Student: Here are a nanobody and its target, an ester cyclase from Steroidobacteraceae.

Target: MKQSVDVLFDSLASAWNSQNLDALCALFTPDCTYIDLAFNVTSRGHAGLRDFARHVYATLPNFYLQFPVRFGSGNQAASEWIITGTWRGDFEGADCTGRATRFTGLSRYELVDDKIRLNLDCWDFLALAKVLRPGAKVAFEPM

Starting design: EVQLVESGGGLVQAGGSLRLSCVASGITIRGRSMAWYRQPPGNERDWVATILPFITFYADSVKGRFTVSRDNAKNTLYLQMNSLEPEDTATYYCWDNLSDIWGQGTLVTVSS

A model of the two together, with the target as the first chain:
């Protein structure tokens, strides 16, 4: 339902933006899986989710998340999101502290009893790299 | 089967340095999220450092003293530990995020 989807994404944005980890975890099942494909990180359960969120906030202390596009059908949901913030710390061996960032992505969600069991983030890592290291080249090592 | 084998632990004087190695088999470590943890005697396992493809993170207690790195050709994760303190005494564990597999650990003892 569109109204149920809006409650979900409003709550998710509120929890992330307030940096209230208890509120964030309450939106997820205890056995949740949170996957960020760009960072190549899988976070398991509420403990894993807390650790992931802490790493995110460490790099973006003024993290701000918006969901301009939202979909839902049954126990599946999807979103387009925008994250803004000011980077703190190194990136690719260079200090990028203070650089304004804005990047977008898509996510897919699986729900159980109106809680998120699976959150899968997909976004363009090079878009972030271009903002943090303009003019730098990013090479992938051979597999 | 995925295996992680740590080595390089031992007895060292305070102020000294050690490099720990974690050799992986059954996976290719390139581009994976991996971490070092440590368990001080009689205490819970504590997070030490995490390596992602392009970013590293460190616990406040080791920041500036420890460096995590990897050698993809050797399929090995490293932890370079400098300016060691007695409080760094622990069994150090390597962890692979995707497989959720831990190594057996390597003991580091820092004497005053």
């Amino acid at each position: 339902m569109k109204q149920s989807v809006d409650v979900l994404f409003d709550s998710l944005a509120s929890a992330w933006n307030s940096q209230n980890l208890d509120a964030l975890c309450a939106l997820f099942t205890p056995d949740c899986t949170y996957i960020d494909l760009a960072f190549n990180v899988t976070s398991r359960g509420h403990a894993g989710l807390r650790d992931f969120a802490r790493h995110v906030y460490a790099t973006l202390p003024n993290f701000y998340l918006q969901f301009p596009v939202r979909f839902g059908s049954g126990n599946q949901a999807a979103s387009e999101w925008i994250i803004t913030g000011t980077w703190r710390g190194d990136f690719e061996g260079a200090d990028c502290t203070g650089r304004a960032t804005r990047f977008t992505g898509l996510s897919r969600y699986e729900l159980v009893d109106d809680k998120i069991r699976l959150n899968l983030d997909c976004w363009d890592f090079l878009a972030l790299a271009k903002v943090l290291r303009p003019g730098a080249k990013v090479a992938f090592e051979p597999m | 089967e995925v295996q992680l084998v740590e080595s390089g632990g031992g007895l060292v004087q305070a102020g000294g340095s050690l490099r720990l190695s974690c050799v992986a088999s059954g996976i290719t470590i390139r581009g994976r999220s991996m971490a070092w943890y440590r368990q001080p005697p009689g205490n819970e396992r504590d997070w030490v450092a995490t390596i992602l493809p392009f970013i590293t993170f460190y616990a406040d207690s080791v920041k500036g003293r420890f460096t995590v790195s990897r050698d993809n050709a050797k399929n090995t994760l490293y932890l370079q530990m400098n300016s060691l303190e007695p409080e760094d005494t622990a069994t150090y564990y390597c962890w692979d995020n995707l497989s959720d597999i831990w190594g057996q650990g390597t003991l580091v003892t820092v004497s005053s």

How does the nanobody sit?

Tutor: All three binding loops take part. Numbering each chain sequentially, CDR1 reaches target E141 through R30 and target N40 through G31. In CDR2, L52, F54 and I55 cover a largely hydrophobic patch of target F39, V41, W87, F91 and F125, while F57 rests on the helix bearing target H55 and T59. CDR3 runs along the target strand from V41 to R44. Every structure and effect here comes from a computed prediction, with no experiment to confirm it.

Student: The starting design is our baseline, then. Binder R32 only grazes target N40. Rate R32K: is it predicted to help, hurt, or be neutral?

Tutor: It hurts badly. The mutant has no reliable modelled placement on the target. Such a faint contact doesn't explain that, though arginine may support the loop in a way lysine cannot.

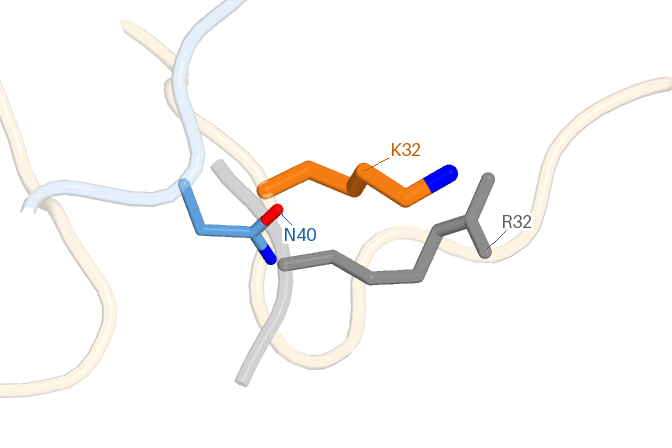
R32K near target N40, with the old side chain gray, the new one orange and target residues blue. Only one of the repeated predictions is pictured each time, with dashes for its possible hydrogen bonds; some don't hold up in repeat predictions, and the text doesn't count them.

Student: Binder S33 brushes target N40 and V41. Label S33A as a predicted gain, loss, or neutral for binding.

Tutor: A gain, so S33A joins the baseline. Alanine makes the same light contacts. Perhaps a methyl group suits the space beside the valine better than a hydroxyl does.

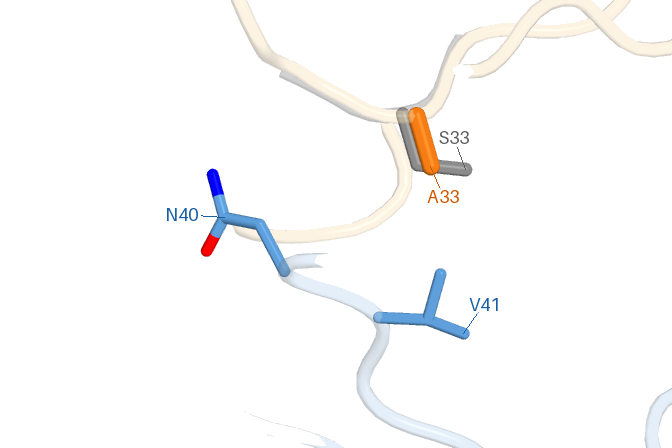
S33A beside target N40 and V41.

Student: Binder R30 forms a salt bridge with target E141, and A33 brushes target N40 and V41. Do R30S and A33S together make a better predicted binder?

Tutor: No, a far worse one, with no dependable docking. A33S merely restores the starting serine, which points to R30S. Serine presumably lacks the reach and charge to engage the target's tail.

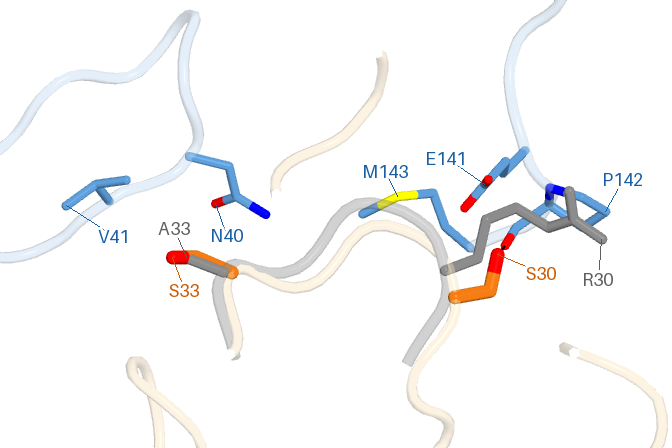
R30S and A33S with target N40, V41, E141, P142 and M143.

Student: Binder N97 lies against target V41 and T42, hydrogen bonding to the T42 backbone and, through its own backbone, to target R44. Is N97K expected to help or hurt?

Tutor: It hurts greatly, and the complex becomes uncertain. Lysine probably cannot mimic the short amide against the strand, and it brings positive charge near target R44.

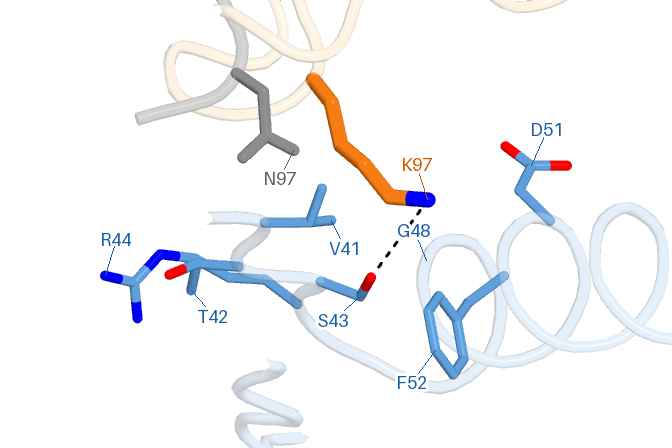
N97K among target V41, T42, R44 and their neighbours.

Student: Binder F54 contacts target F91, E92 and F125, with a backbone hydrogen bond to E92. Binder D100 has a salt bridge to target R44 in this baseline. Is the F54L, D100Q mutant predicted to bind more strongly?

Tutor: No, it appears to bind much more weakly. Leucine keeps the same partners, but glutamine touches R44 without a salt bridge, and binder N97 loses its bond to R44. A loosened CDR3 is plausible, though either replacement could be responsible.

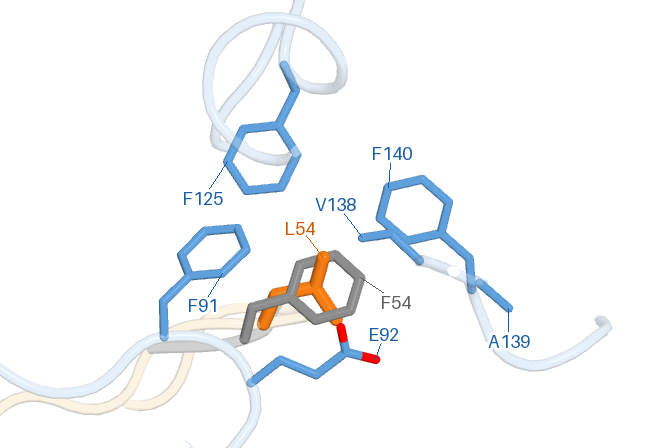
F54L with target F91, E92, F125 and nearby residues.

Student: Binder T28 has no lasting target contact, and D100 pairs with target R44. Is predicted binding worse or better with T28H and D100S?

Tutor: Much worse. H28 also stays clear of the target, while S100 offers R44 a hydrogen bond in place of the salt bridge. Both mutants lacking D100 suggest its charge matters, but each carries a second replacement.

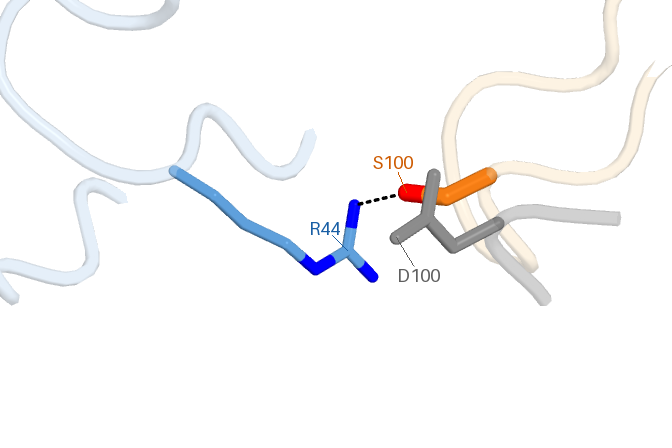
D100S beside target R44.

Student: Binder T28 sits free, while F54 contacts target F91, E92 and F125. Rate T28S with F54G: do they help, hurt, or leave the prediction unchanged?

Tutor: They help, and both enter the baseline. S28 makes no steady contact. G54 gives up the ring but keeps the backbone bond to target E92, and binder P53 now meets target F125. Glycine may let the loop settle closer, although the two effects can't be separated.

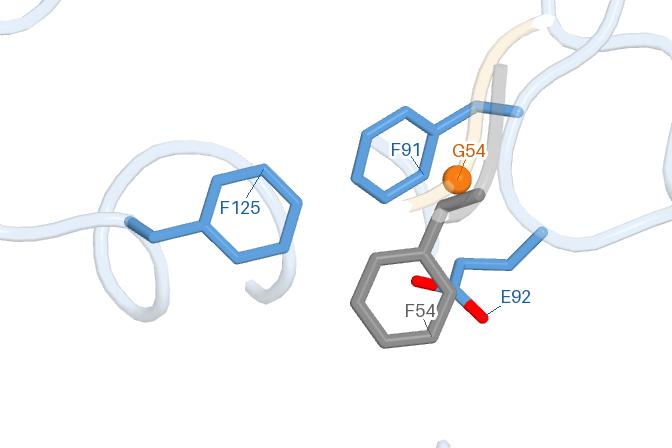
F54G with target F91, E92 and F125.

Student: Binder F57 rests on target H55, A58 and T59. Label F57W as a predicted gain, loss, or neutral.

Tutor: A large loss. Tryptophan keeps H55 and hydrogen bonds to T59, but leaves A58. Binder T50 also loses target H55, and binder L52 loses target V41. The larger ring seems to displace its neighbours.

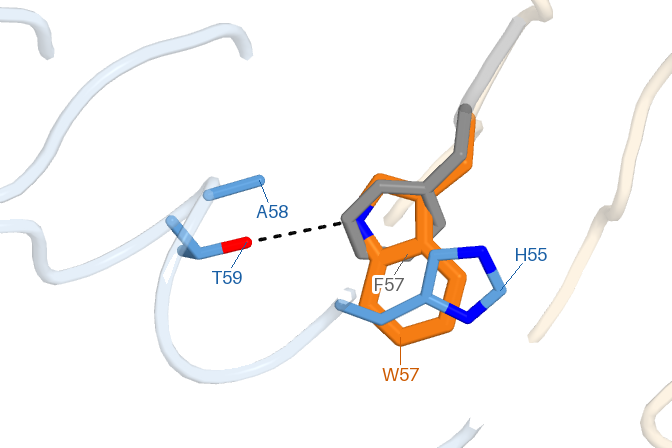
F57W against target H55, A58 and T59.

Student: Binder G54 bonds to the backbone of target E92, and F57 sits on the target helix. Do G54R and F57L make this a better binder in the prediction?

Tutor: No, a much worse one. Arginine adds a salt bridge to target E92 and a bond to the target A139 backbone, but leucine retains only target H55. Binder L52 loses target F39 and V41, and P53 loses target F125. The new polar contacts apparently don't repay the lost packing, whichever replacement causes it.

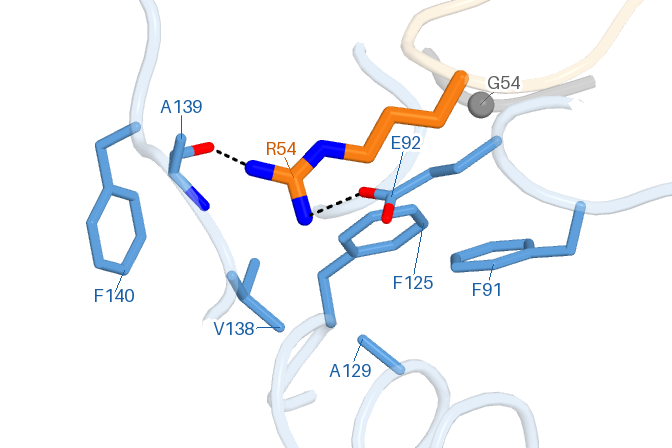
G54R with target F91, E92, F125, A139 and nearby residues.

Student: Binder L52 touches target F39 and V41. Is L52W predicted to help or hurt?

Tutor: It helps greatly and joins the baseline. Tryptophan keeps both contacts and extends to target F52 and H55. Its broad ring probably fills an aromatic hollow that leucine leaves partly empty.

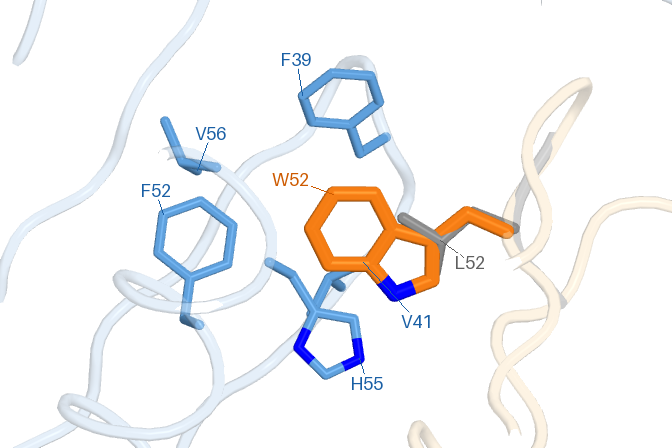
L52W among target F39, V41, F52, H55 and V56.

Student: Binder N97 still lies along target V41, T42 and R44. Is the N97D mutant predicted to bind more strongly?

Tutor: No, it appears to bind more weakly. Aspartate keeps the hydrogen bonds and gains a salt bridge to R44, but loses V41. Considering lysine too, this partly hydrophobic spot seems to prefer a neutral amide to either charge.

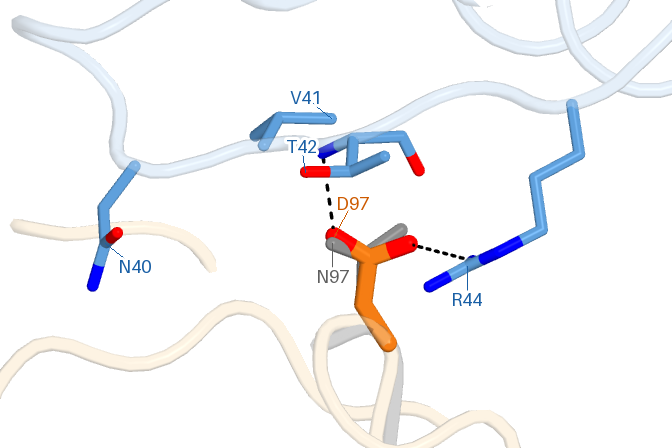
N97D with target N40, V41, T42 and R44.

Student: Binder P53 contacts target F39 and F125, and F57 contacts target H55, A58 and T59. Is modelled binding worse or better with P53G and F57Y?

Tutor: Far worse. Tyrosine keeps the helix contacts, whereas glycine only skims target E92 and F125. Losing proline's packing and rigidity is a plausible cause, but the added hydroxyl may contribute.

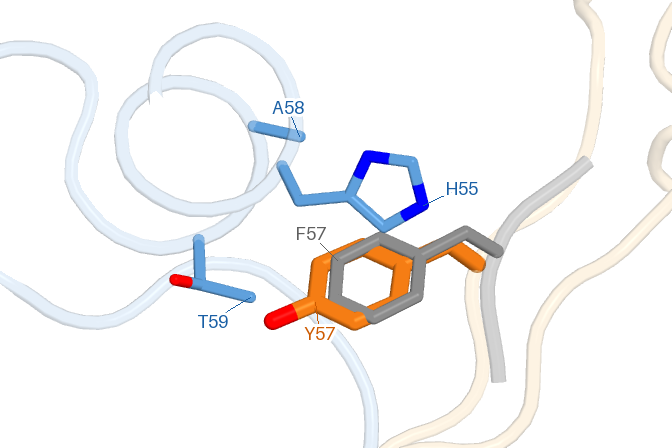
F57Y against target H55, A58 and T59.

Student: Binder L98 hydrogen bonds to target R44 through its backbone. Rate L98S for predicted binding: helps, hurts, or neutral?

Tutor: Neutral, so the baseline keeps leucine. Serine makes the same bond, which presumably depends little on the side chain.

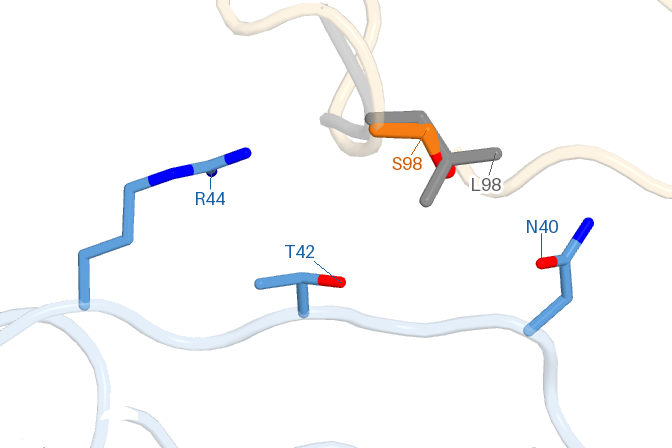
L98S near target N40, T42 and R44.

Student: Binder G31 makes a backbone hydrogen bond to target N40. Label G31D as an expected gain, loss, or neutral.

Tutor: Neutral, and glycine stays. The bond survives, and there seems to be room for an aspartate that adds no contact.

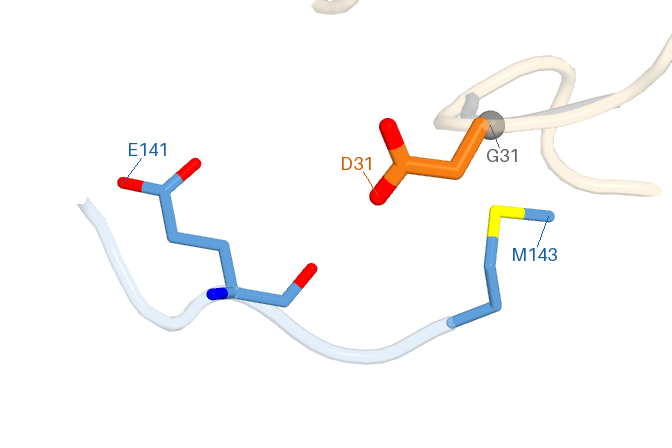
G31D with target E141 and M143.

Student: Binder G54 meets target E92 backbone to backbone. Does G54R alone make a better predicted binder?

Tutor: No, a far worse one. Arginine again reaches target E92, F125 and A139, but the backbone bond to E92 disappears, and binder D100 slips off target R44. Accommodating this long, charged side chain may shift the whole binder.

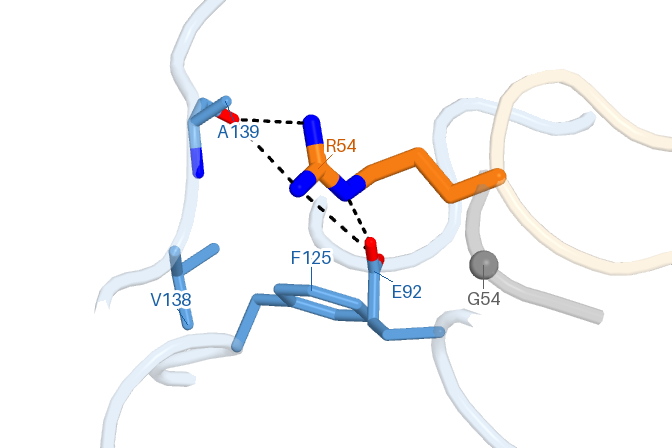
G54R with target E92, F125, V138 and A139.

Student: Binder S28 now lightly touches target M143. Is S28D expected to help or hurt?

Tutor: Neither, so serine remains. D28 has no steady target contact, and binder R30 loses its salt bridge to target E141. Arginine's value at position 30 may therefore go beyond that bridge.

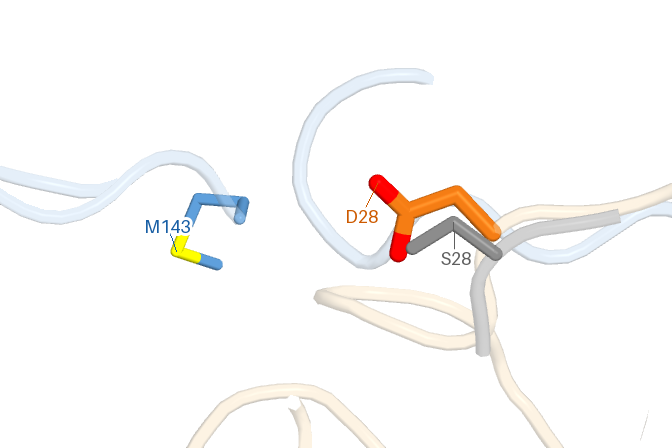
S28D near target M143.

Student: Binder F57 lies on target H55, A58 and T59, and N97 on target V41 and T42. Is the F57Y, N97H mutant predicted to bind more strongly?

Tutor: No, it appears to bind far more weakly, with no trustworthy placement. Histidine may be too bulky against the strand, but F57Y is never tested alone, so the cause stays open.

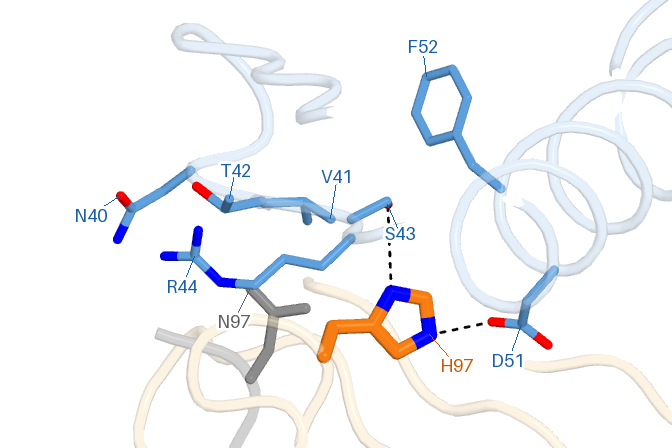
N97H among target V41, T42, R44 and their neighbours.

Student: Which design comes out best?

Tutor: The one carrying T28S, S33A, L52W and F54G. It is predicted to bind far better than the start, with a confidently modelled interface.

Final design: EVQLVESGGGLVQAGGSLRLSCVASGISIRGRAMAWYRQPPGNERDWVATIWPGITFYADSVKGRFTVSRDNAKNTLYLQMNSLEPEDTATYYCWDNLSDIWGQGTLVTVSS

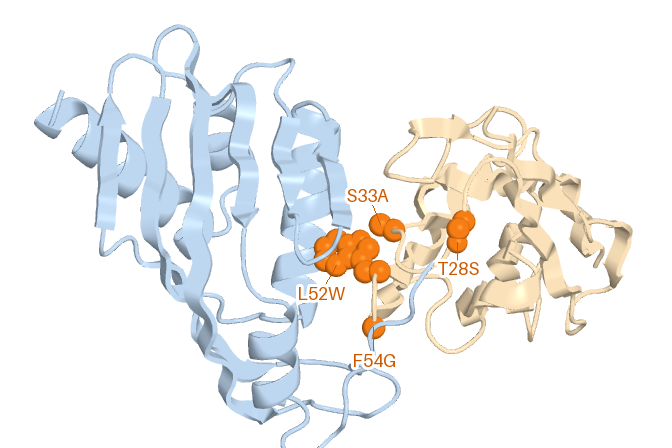
The final complex, with the target pale blue, the binder pale orange and side chains that differ from the start as orange spheres.

Student: What does this target want from a binder?

Tutor: The predictions favor a closely fitted CDR2. That means tryptophan at binder position 52, against target F39, V41, F52 and H55, and phenylalanine at 57 on the helix, where binder W47 and T50 also meet target H55. Between them, P53 and I55 supply hydrophobic contact, and G54 bonds to the target E92 backbone.

In CDR3 they favor a neutral asparagine at 97 along the target strand, and probably aspartate at 100 beside target R44. In CDR1 they favor arginines at 30 and 32 and alanine at 33. Binder positions 28, 31 and 98 tolerate some change.

They argue against arginine at 54, tryptophan at 57, lysine at 32 and either charge at 97. On this surface, a new salt bridge is not predicted to make up for disturbed packing or a lost backbone bond.